Client: The target is the DUF1599 domain-containing protein from Ruoffia tabacinasalis.

Target sequence: MNNLYERKNADYGNSFDRSLDADGLLVAKIRLGDKYNRFSQLISKQAQIKSESIEDTLIDLANYAVMTLIWLSKEDKNV

Starting nanobody: QVQLVESGGGLAKPGGSLRLSCVATGTTITGALMGWYRQAPGKDRELVAEIISDGAANYADSVKGRFTISRDDAKNAVYLQMSDLKSEDTAVYYCNIFIRVSRSRYGKYEQYWGQGTRVTVSS

In silico complex, binder last:
Amino acid sequence: MNNLYERKNADYGNSFDRSLDADGLLVAKIRLGDKYNRFSQLISKQAQIKSESIEDTLIDLANYAVMTLIWLSKEDKNV
Amino acid sequence: QVQLVESGGGLAKPGGSLRLSCVATGTTITGALMGWYRQAPGKDRELVAEIISDGAANYADSVKGRFTISRDDAKNAVYLQMSDLKSEDTAVYYCNIFIRVSRSRYGKYEQYWGQGTRVTVSS
């Protein structure tokens, strides 16, 4: 799981950072919301849920949250 | 002076379609999060759909597959195509904009609302 998380993070990093630079936390809101909605759909629809789909959705959600935090950490906290 | 003006509401029959439009003045929608919300009598205002500059969108579960949000930045407008309308879609529909007003990464955002357009779905 940790290696998969790191690989997915690398795959998303450059594109998502550019989106955050352009639109700020508004893009994070959309990306996190999309993954949460997918998660909600997977657990609501049927008893026969593919475990890979849930795991992939949760990994994506976590990756977007972490990438957003990393992007925020680059903020010049000066003032 | 940011203003959002909705149009396209009206009466529809179940299964019918309507297309809502929202035109912004006093700001560009480029870089903004645009959205449609609705409020039925006696209920809280709820998100219907929202869309950012690159076209990514979120939908409420109740409208997914039936409604489509889109934007046309050249016309400074956002749209809601409503299909397969149901009586529970009856509400006043409000256009909403979130504008990023600070270059800080934590940011500051301003939110503005339109006056609303009424949609009634009845047999």

Consultant: All structures and outcomes here are computed predictions about the interface, not measurements.

Client: Numbering sequentially along each chain, what does the binder mutation Ala56Met do?

Consultant: It is predicted to strengthen binding. In CDR2, alanine only grazes the target's Ile30 and Arg31, whereas methionine lies against both and reaches Asp34. Its long, flexible side chain probably covers surface that a methyl group leaves open. This candidate becomes the parent sequence.

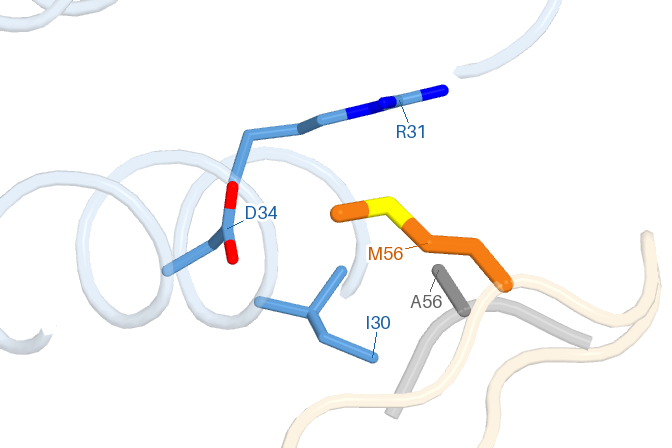
Ala56Met beside target Ile30, Arg31 and Asp34, with the old side chain gray, the new one orange and target residues blue. The close-ups each come from a single predicted structure, whose polar contacts are dashed; the description keeps to bonds found in a majority of the models.

Client: What about Met56Leu with Phe98Ala?

Consultant: The calculation disfavors the pair. Leucine keeps the target's Ile30 and Arg31 but falls short of Asp34. In CDR3, Phe98 rests against target Leu26 and Lys29, while alanine merely brushes Leu26. Both mutations give up contact, so either could be responsible.

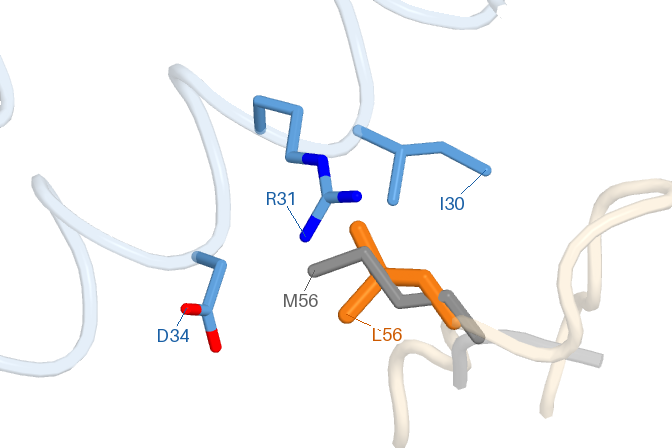
Met56Leu with target Ile30, Arg31 and Asp34.

Client: How does Ser53Pro fare?

Consultant: It is predicted to weaken binding. This CDR2 serine forms a hydrogen bond with the target's Asp23, which proline can touch but has no donor to offer. The binder's Asp54 also ends up near that same carboxylate, so charge repulsion may add to the cost.

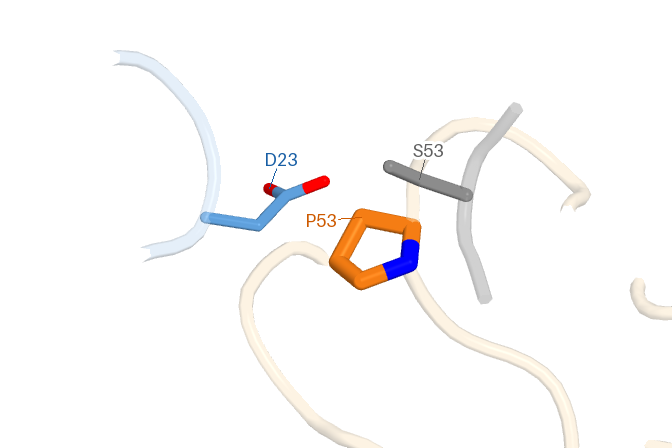
Ser53Pro with target Asp23.

Client: And Ala57Val together with Tyr106Ser?

Consultant: That candidate is disfavored by the calculation. Position 57 only skims the target's Ile30 with either side chain. In CDR3, Tyr106 lies against target Leu72 and Glu75, while serine offers just a backbone hydrogen bond to Glu75. Losing the ring is a plausible cause, though binder Ser53 also loses its bond to target Asp23.

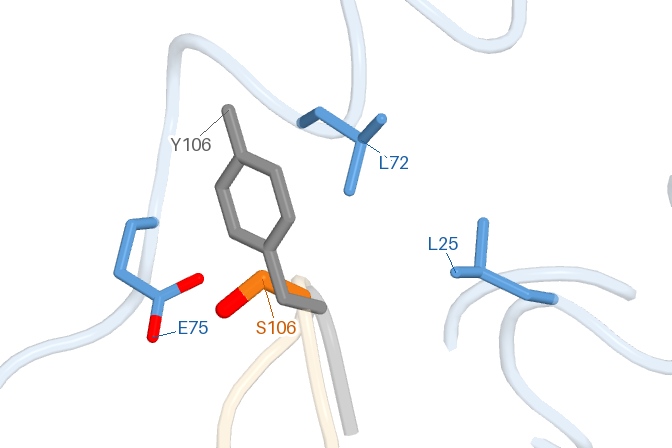
Tyr106Ser with target Leu25, Leu72 and Glu75.

Client: What happens with Glu50Trp?

Consultant: Predicted binding is much weaker, and no reliable complex emerges. In the parent sequence, this CDR2 glutamate forms a salt bridge with the target's Lys29 and touches Ile30. Tryptophan removes the charge and adds considerable bulk, either of which might upset the fit.

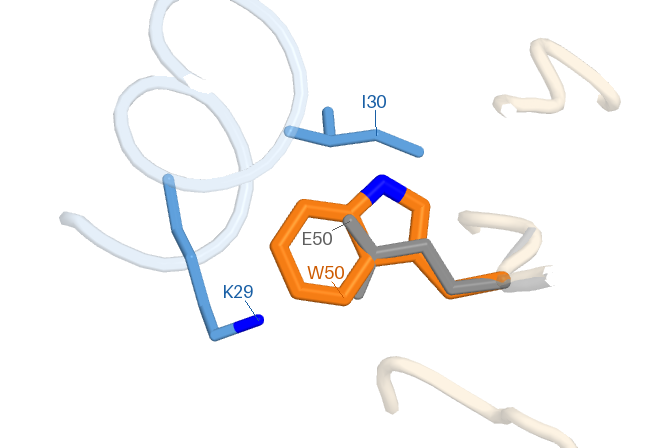
Glu50Trp laid onto the parent sequence's pose, with target Lys29 and Ile30.

Client: Take Leu33Lys, Met56Trp and Tyr106Leu together.

Consultant: The calculation strongly disfavors them and cannot place the binder with confidence. In the parent sequence, Leu33 of CDR1 meets the target's Leu26 and Lys29, Met56 covers Ile30, Arg31 and Asp34, and Tyr106 meets Leu72 and Glu75. A lysine facing Lys29 could be repelled, but the mutations' effects cannot be separated.

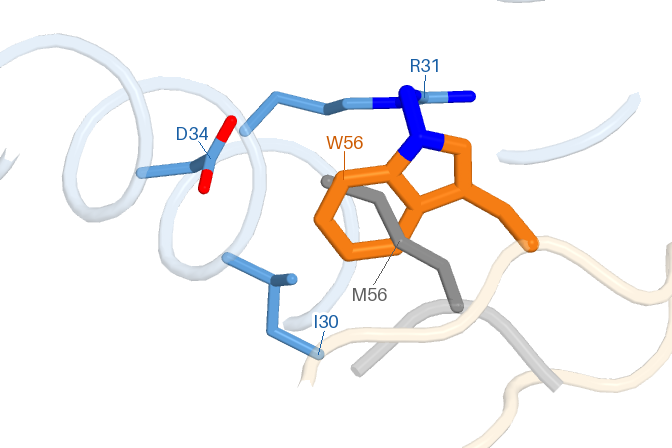
Met56Trp with target Ile30, Arg31 and Asp34.

Client: What of Ser53Arg with Asn58Leu?

Consultant: This pair is favored by the calculation. Arg53 replaces serine's hydrogen bond to the target's Asp23 with a salt bridge. Further along CDR2, Leu58 keeps asparagine's contacts with target Ile30 and Asp34 and adds Gly33, where the lack of a side chain leaves helix surface accessible. Either may help, and both are carried into the new parent sequence.

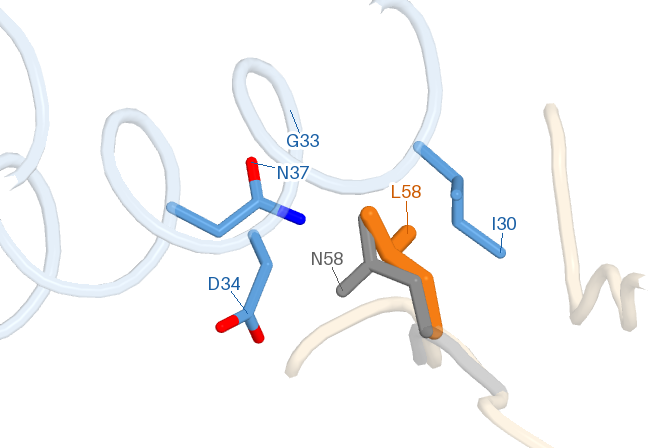
Asn58Leu with target Ile30, Gly33, Asp34 and Asn37.

Client: How about Ile29Phe, Gly31Pro and Phe98Gln?

Consultant: Together they are predicted to strengthen binding, and this candidate becomes the parent sequence. Binder position 29 makes no lasting target contact before or after, Pro31 loses glycine's faint touch on target Asp23 and Leu26, and Gln98 meets Leu26 as phenylalanine does. Those contacts hardly explain the gain. Proline may reshape or stiffen CDR1, since binder Ala32 now rests on target Asp23, and binder Tyr109 gains a hydrogen bond to that residue's backbone. No single mutation can be credited.

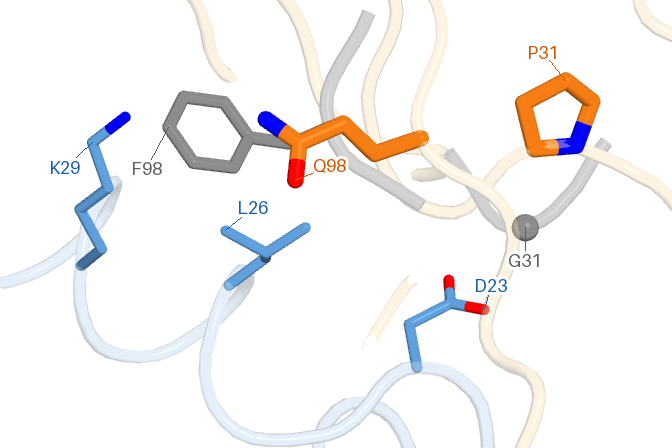
Phe98Gln and Gly31Pro with target Asp23, Leu26 and Lys29.

Client: What do Leu58Met and Ser104Thr do?

Consultant: They weaken predicted binding. Methionine touches the target's Ile30, Gly33 and Asp34, as leucine does. In CDR3, threonine loses serine's hydrogen bond to target Glu75, and neighboring Arg105 loses its bond to the backbone of target Trp71. A shifted loop is one possible cause, and a poorer fit at 58 is another.

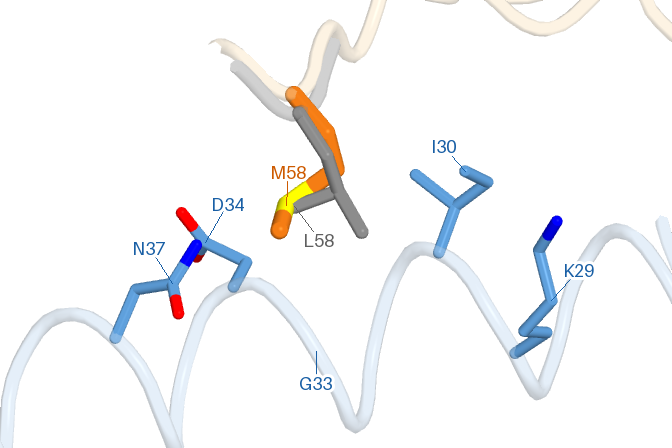
Leu58Met with target Lys29, Ile30, Gly33, Asp34 and Asn37.

Client: And Ala32Gly with Leu58Phe?

Consultant: These are heavily disfavored by the calculation. Glycine turns alanine's contact with the target's Asp23 into a faint touch on Asp23 and Leu26, and may loosen CDR1. Phenylalanine keeps target Gly33 and reaches Asn37 but abandons Ile30 and Asp34, suggesting that the ring cannot settle where leucine sits. Either could contribute.

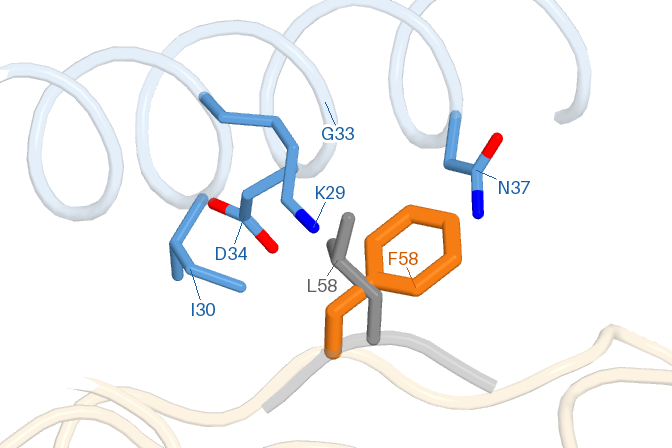
Leu58Phe with target Lys29, Ile30, Gly33, Asp34 and Asn37.

Client: What does Arg105Tyr do on its own?

Consultant: It is predicted to weaken binding. This CDR3 arginine forms a salt bridge with the target's Asp21, donates a hydrogen bond to the Trp71 backbone, and lies along Trp71, Lys74 and Glu75. Tyrosine covers that surface plus Leu72, but loses both the bridge and the Trp71 bond. They apparently outweigh any repulsion between arginine and Lys74.

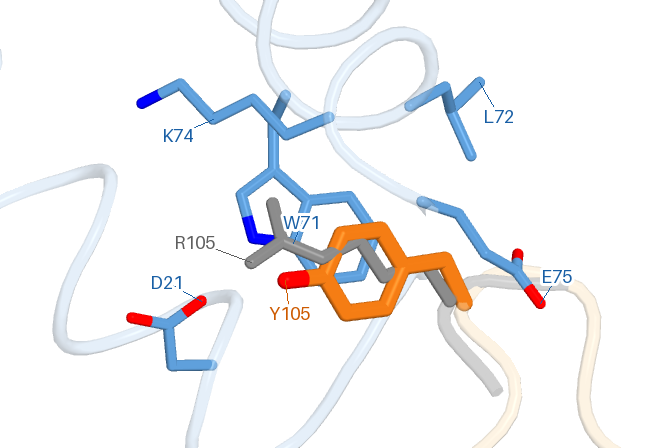
Arg105Tyr with target Asp21, Trp71, Leu72, Lys74 and Glu75.

Client: How does Glu50Ile with Ile52Met come out?

Consultant: Binding is predicted to be far weaker. Isoleucine at 50 loses the salt bridge to the target's Lys29 and scarcely reaches Ile30. Methionine at 52, also in CDR2, keeps the contacts with target Val27 and Ile30. As with Glu50Trp, removing the charge is a likely cause, though Ile52Met may share the cost.

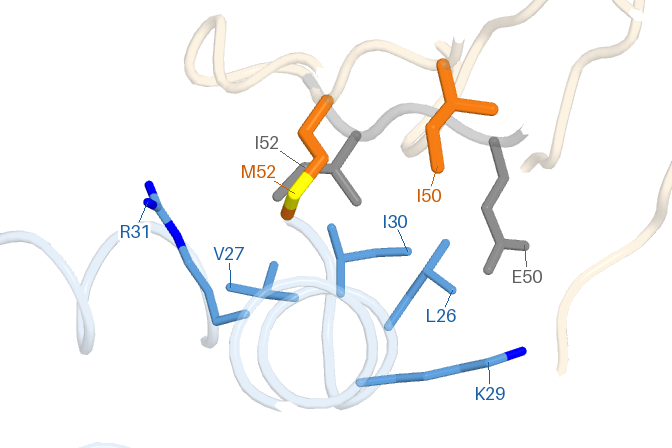
Ile52Met and Glu50Ile with target Leu26, Val27, Lys29, Ile30 and Arg31.

Client: What about Asp54Pro?

Consultant: The calculation disfavors it by a wide margin. Aspartate forms a salt bridge with the target's Arg31, whereas proline makes no stable contact. Binder Ala32 and Arg100 also lose touch with target Asp23. The missing charge and proline's constraint on the CDR2 backbone could both matter.

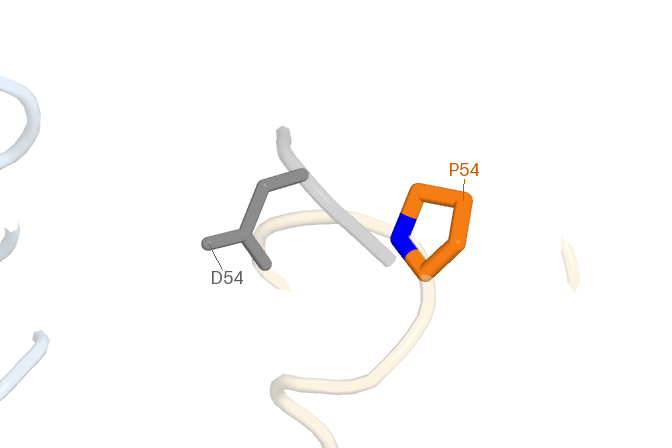
Asp54Pro, with the old binder laid onto the new pose and no target residue close enough to draw.

Client: And Tyr59Asn?

Consultant: Predicted binding is essentially unchanged, so the parent sequence stays. At this end of CDR2, tyrosine only brushes the target's Asn37, and asparagine makes no lasting contact. The position seems peripheral.

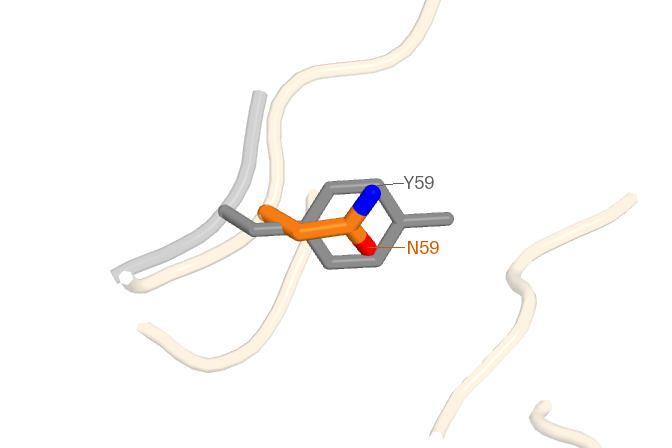
Tyr59Asn, with no target residue close enough to draw.

Client: What is the effect of Arg105Leu?

Consultant: It is predicted to weaken binding greatly. Leucine touches the target's Leu72 and Glu75, but gives up the Asp21 salt bridge, the hydrogen bonds to Trp71 and Glu75, and the contact along Trp71 and Lys74. Tyrosine retains more of these at a smaller cost, which suggests that reach matters here as well as charge.

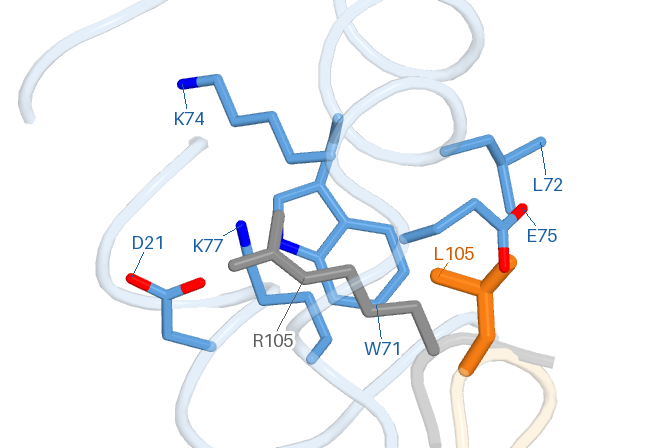
Arg105Leu with target Asp21, Trp71, Leu72, Lys74, Glu75 and Lys77.

Client: How does Ile52Phe fare?

Consultant: It is strongly disfavored by the calculation. Phenylalanine keeps isoleucine's contacts with the target's Val27 and Ile30 and adds Asp23. Over in CDR3, however, Arg105 loses its hydrogen bonds to target Trp71 and Glu75, despite a new salt bridge with Asp76, and Tyr106 leaves Glu75. The larger ring may shift how the whole binder sits.

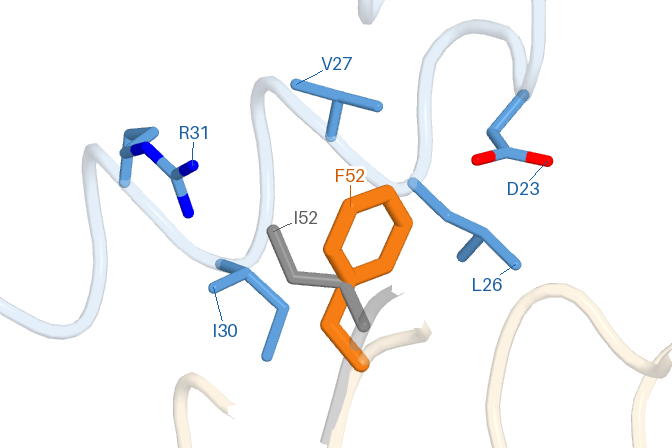
Ile52Phe with target Asp23, Leu26, Val27, Ile30 and Arg31.

Client: What about Ser104Lys?

Consultant: The calculation is about neutral on it, and it is not carried forward. Serine's hydrogen bond to the target's Glu75 gives way to a glancing contact, with no salt bridge despite the opposite charges. That bond seems dispensable, so its loss alone probably does not explain the earlier candidate containing Ser104Thr.

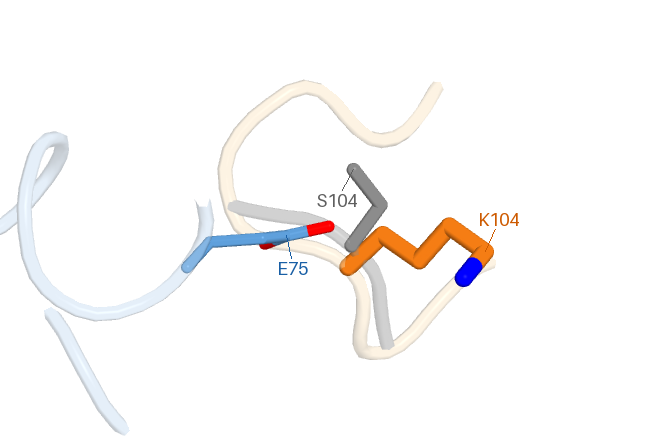
Ser104Lys with target Glu75.

Client: Take Ala32Phe, Arg105Asp and Tyr106Met together.

Consultant: They are predicted to weaken binding severely, with no dependable placement of the binder. In the parent sequence, Ala32 touches the target's Asp23, Arg105 pairs with Asp21, and Tyr106 meets Leu72 and Glu75. Aspartate at 105 would bring negative charge toward acidic Asp21 and Glu75, a plausible problem, although the other mutations may also hurt.

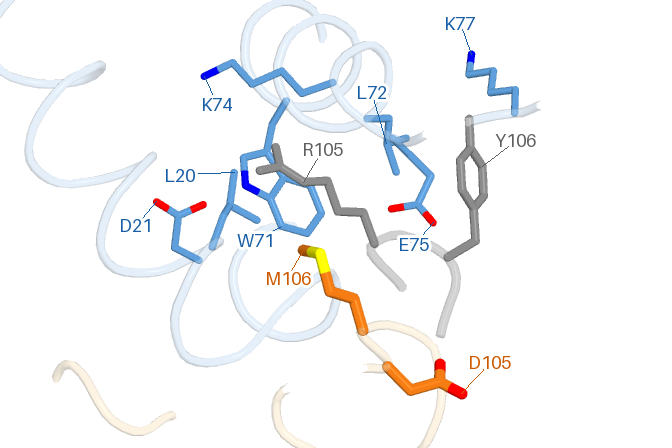
Arg105Asp and Tyr106Met laid onto the parent sequence's pose, with target Leu20, Asp21, Trp71, Leu72, Lys74, Glu75 and Lys77.

Client: And Ala32Tyr with Arg53Asn?

Consultant: The calculation strongly disfavors this candidate. Tyrosine extends alanine's contact from the target's Asp23 to Leu26 and Val27, while binder Ile52 loses Val27, perhaps through crowding. Asparagine drops arginine's salt bridge and hardly reaches Asp23. Either change could account for the result.

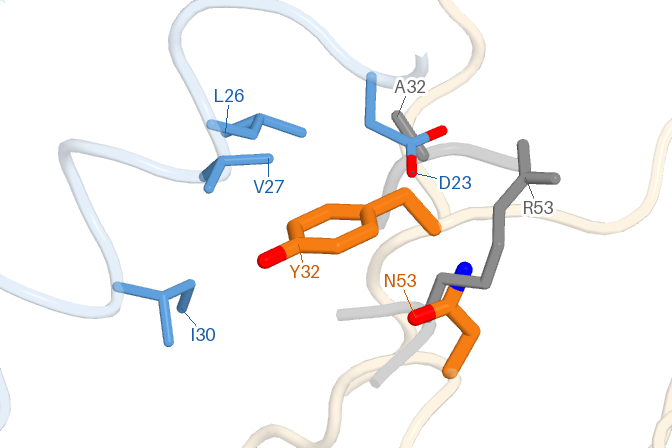
Ala32Tyr and Arg53Asn with target Asp23, Leu26, Val27 and Ile30.

Client: Which design comes out best overall?

Consultant: The one carrying Ile29Phe, Gly31Pro, Ser53Arg, Ala56Met, Asn58Leu and Phe98Gln. It is predicted to bind far more strongly than the starting nanobody, with moderate confidence in the modelled interface.

Final sequence: QVQLVESGGGLAKPGGSLRLSCVATGTTFTPALMGWYRQAPGKDRELVAEIIRDGMALYADSVKGRFTISRDDAKNAVYLQMSDLKSEDTAVYYCNIQIRVSRSRYGKYEQYWGQGTRVTVSS

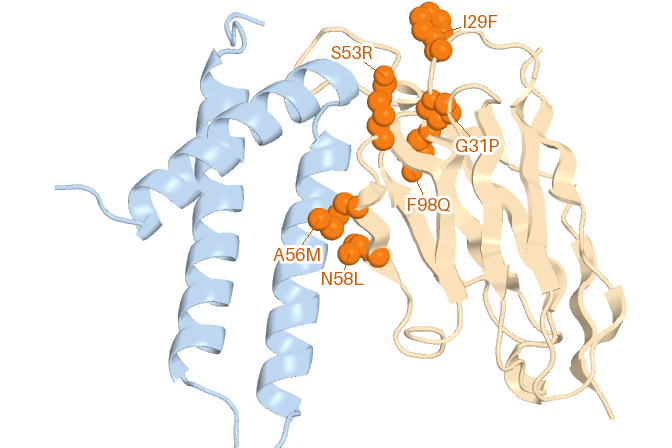
The whole final complex, with the target pale blue, the binder pale orange and side chains that differ from the start as orange spheres.

Client: So what does this target want from a binder?

Consultant: The predictions favor nonpolar cover for its Leu26, Val27 and Ile30, surrounded by complementary charges. The binder's Leu33, Ile52, Met56 and Leu58 supply that cover, with methionine long enough to reach target Asp34. Acidic side chains at binder positions 50 and 54 pair with the target's Lys29 and Arg31, and arginines at 53 and 105 pair with its Asp23 and Asp21. Binder Arg105 and Tyr106 also hold the patch around target Trp71, Leu72 and Glu75, while Tyr109 bonds to the target backbone near Leu26. Binder positions 59 and 104 show some tolerance.

The predictions argue against removing those charges, placing proline at 53 or 54, or putting aromatic bulk at 50 or 52. Rings at 32, 56 and 58 also look risky, though they appear only alongside other mutations. Extra contact at one position is not favored when it costs the interactions elsewhere.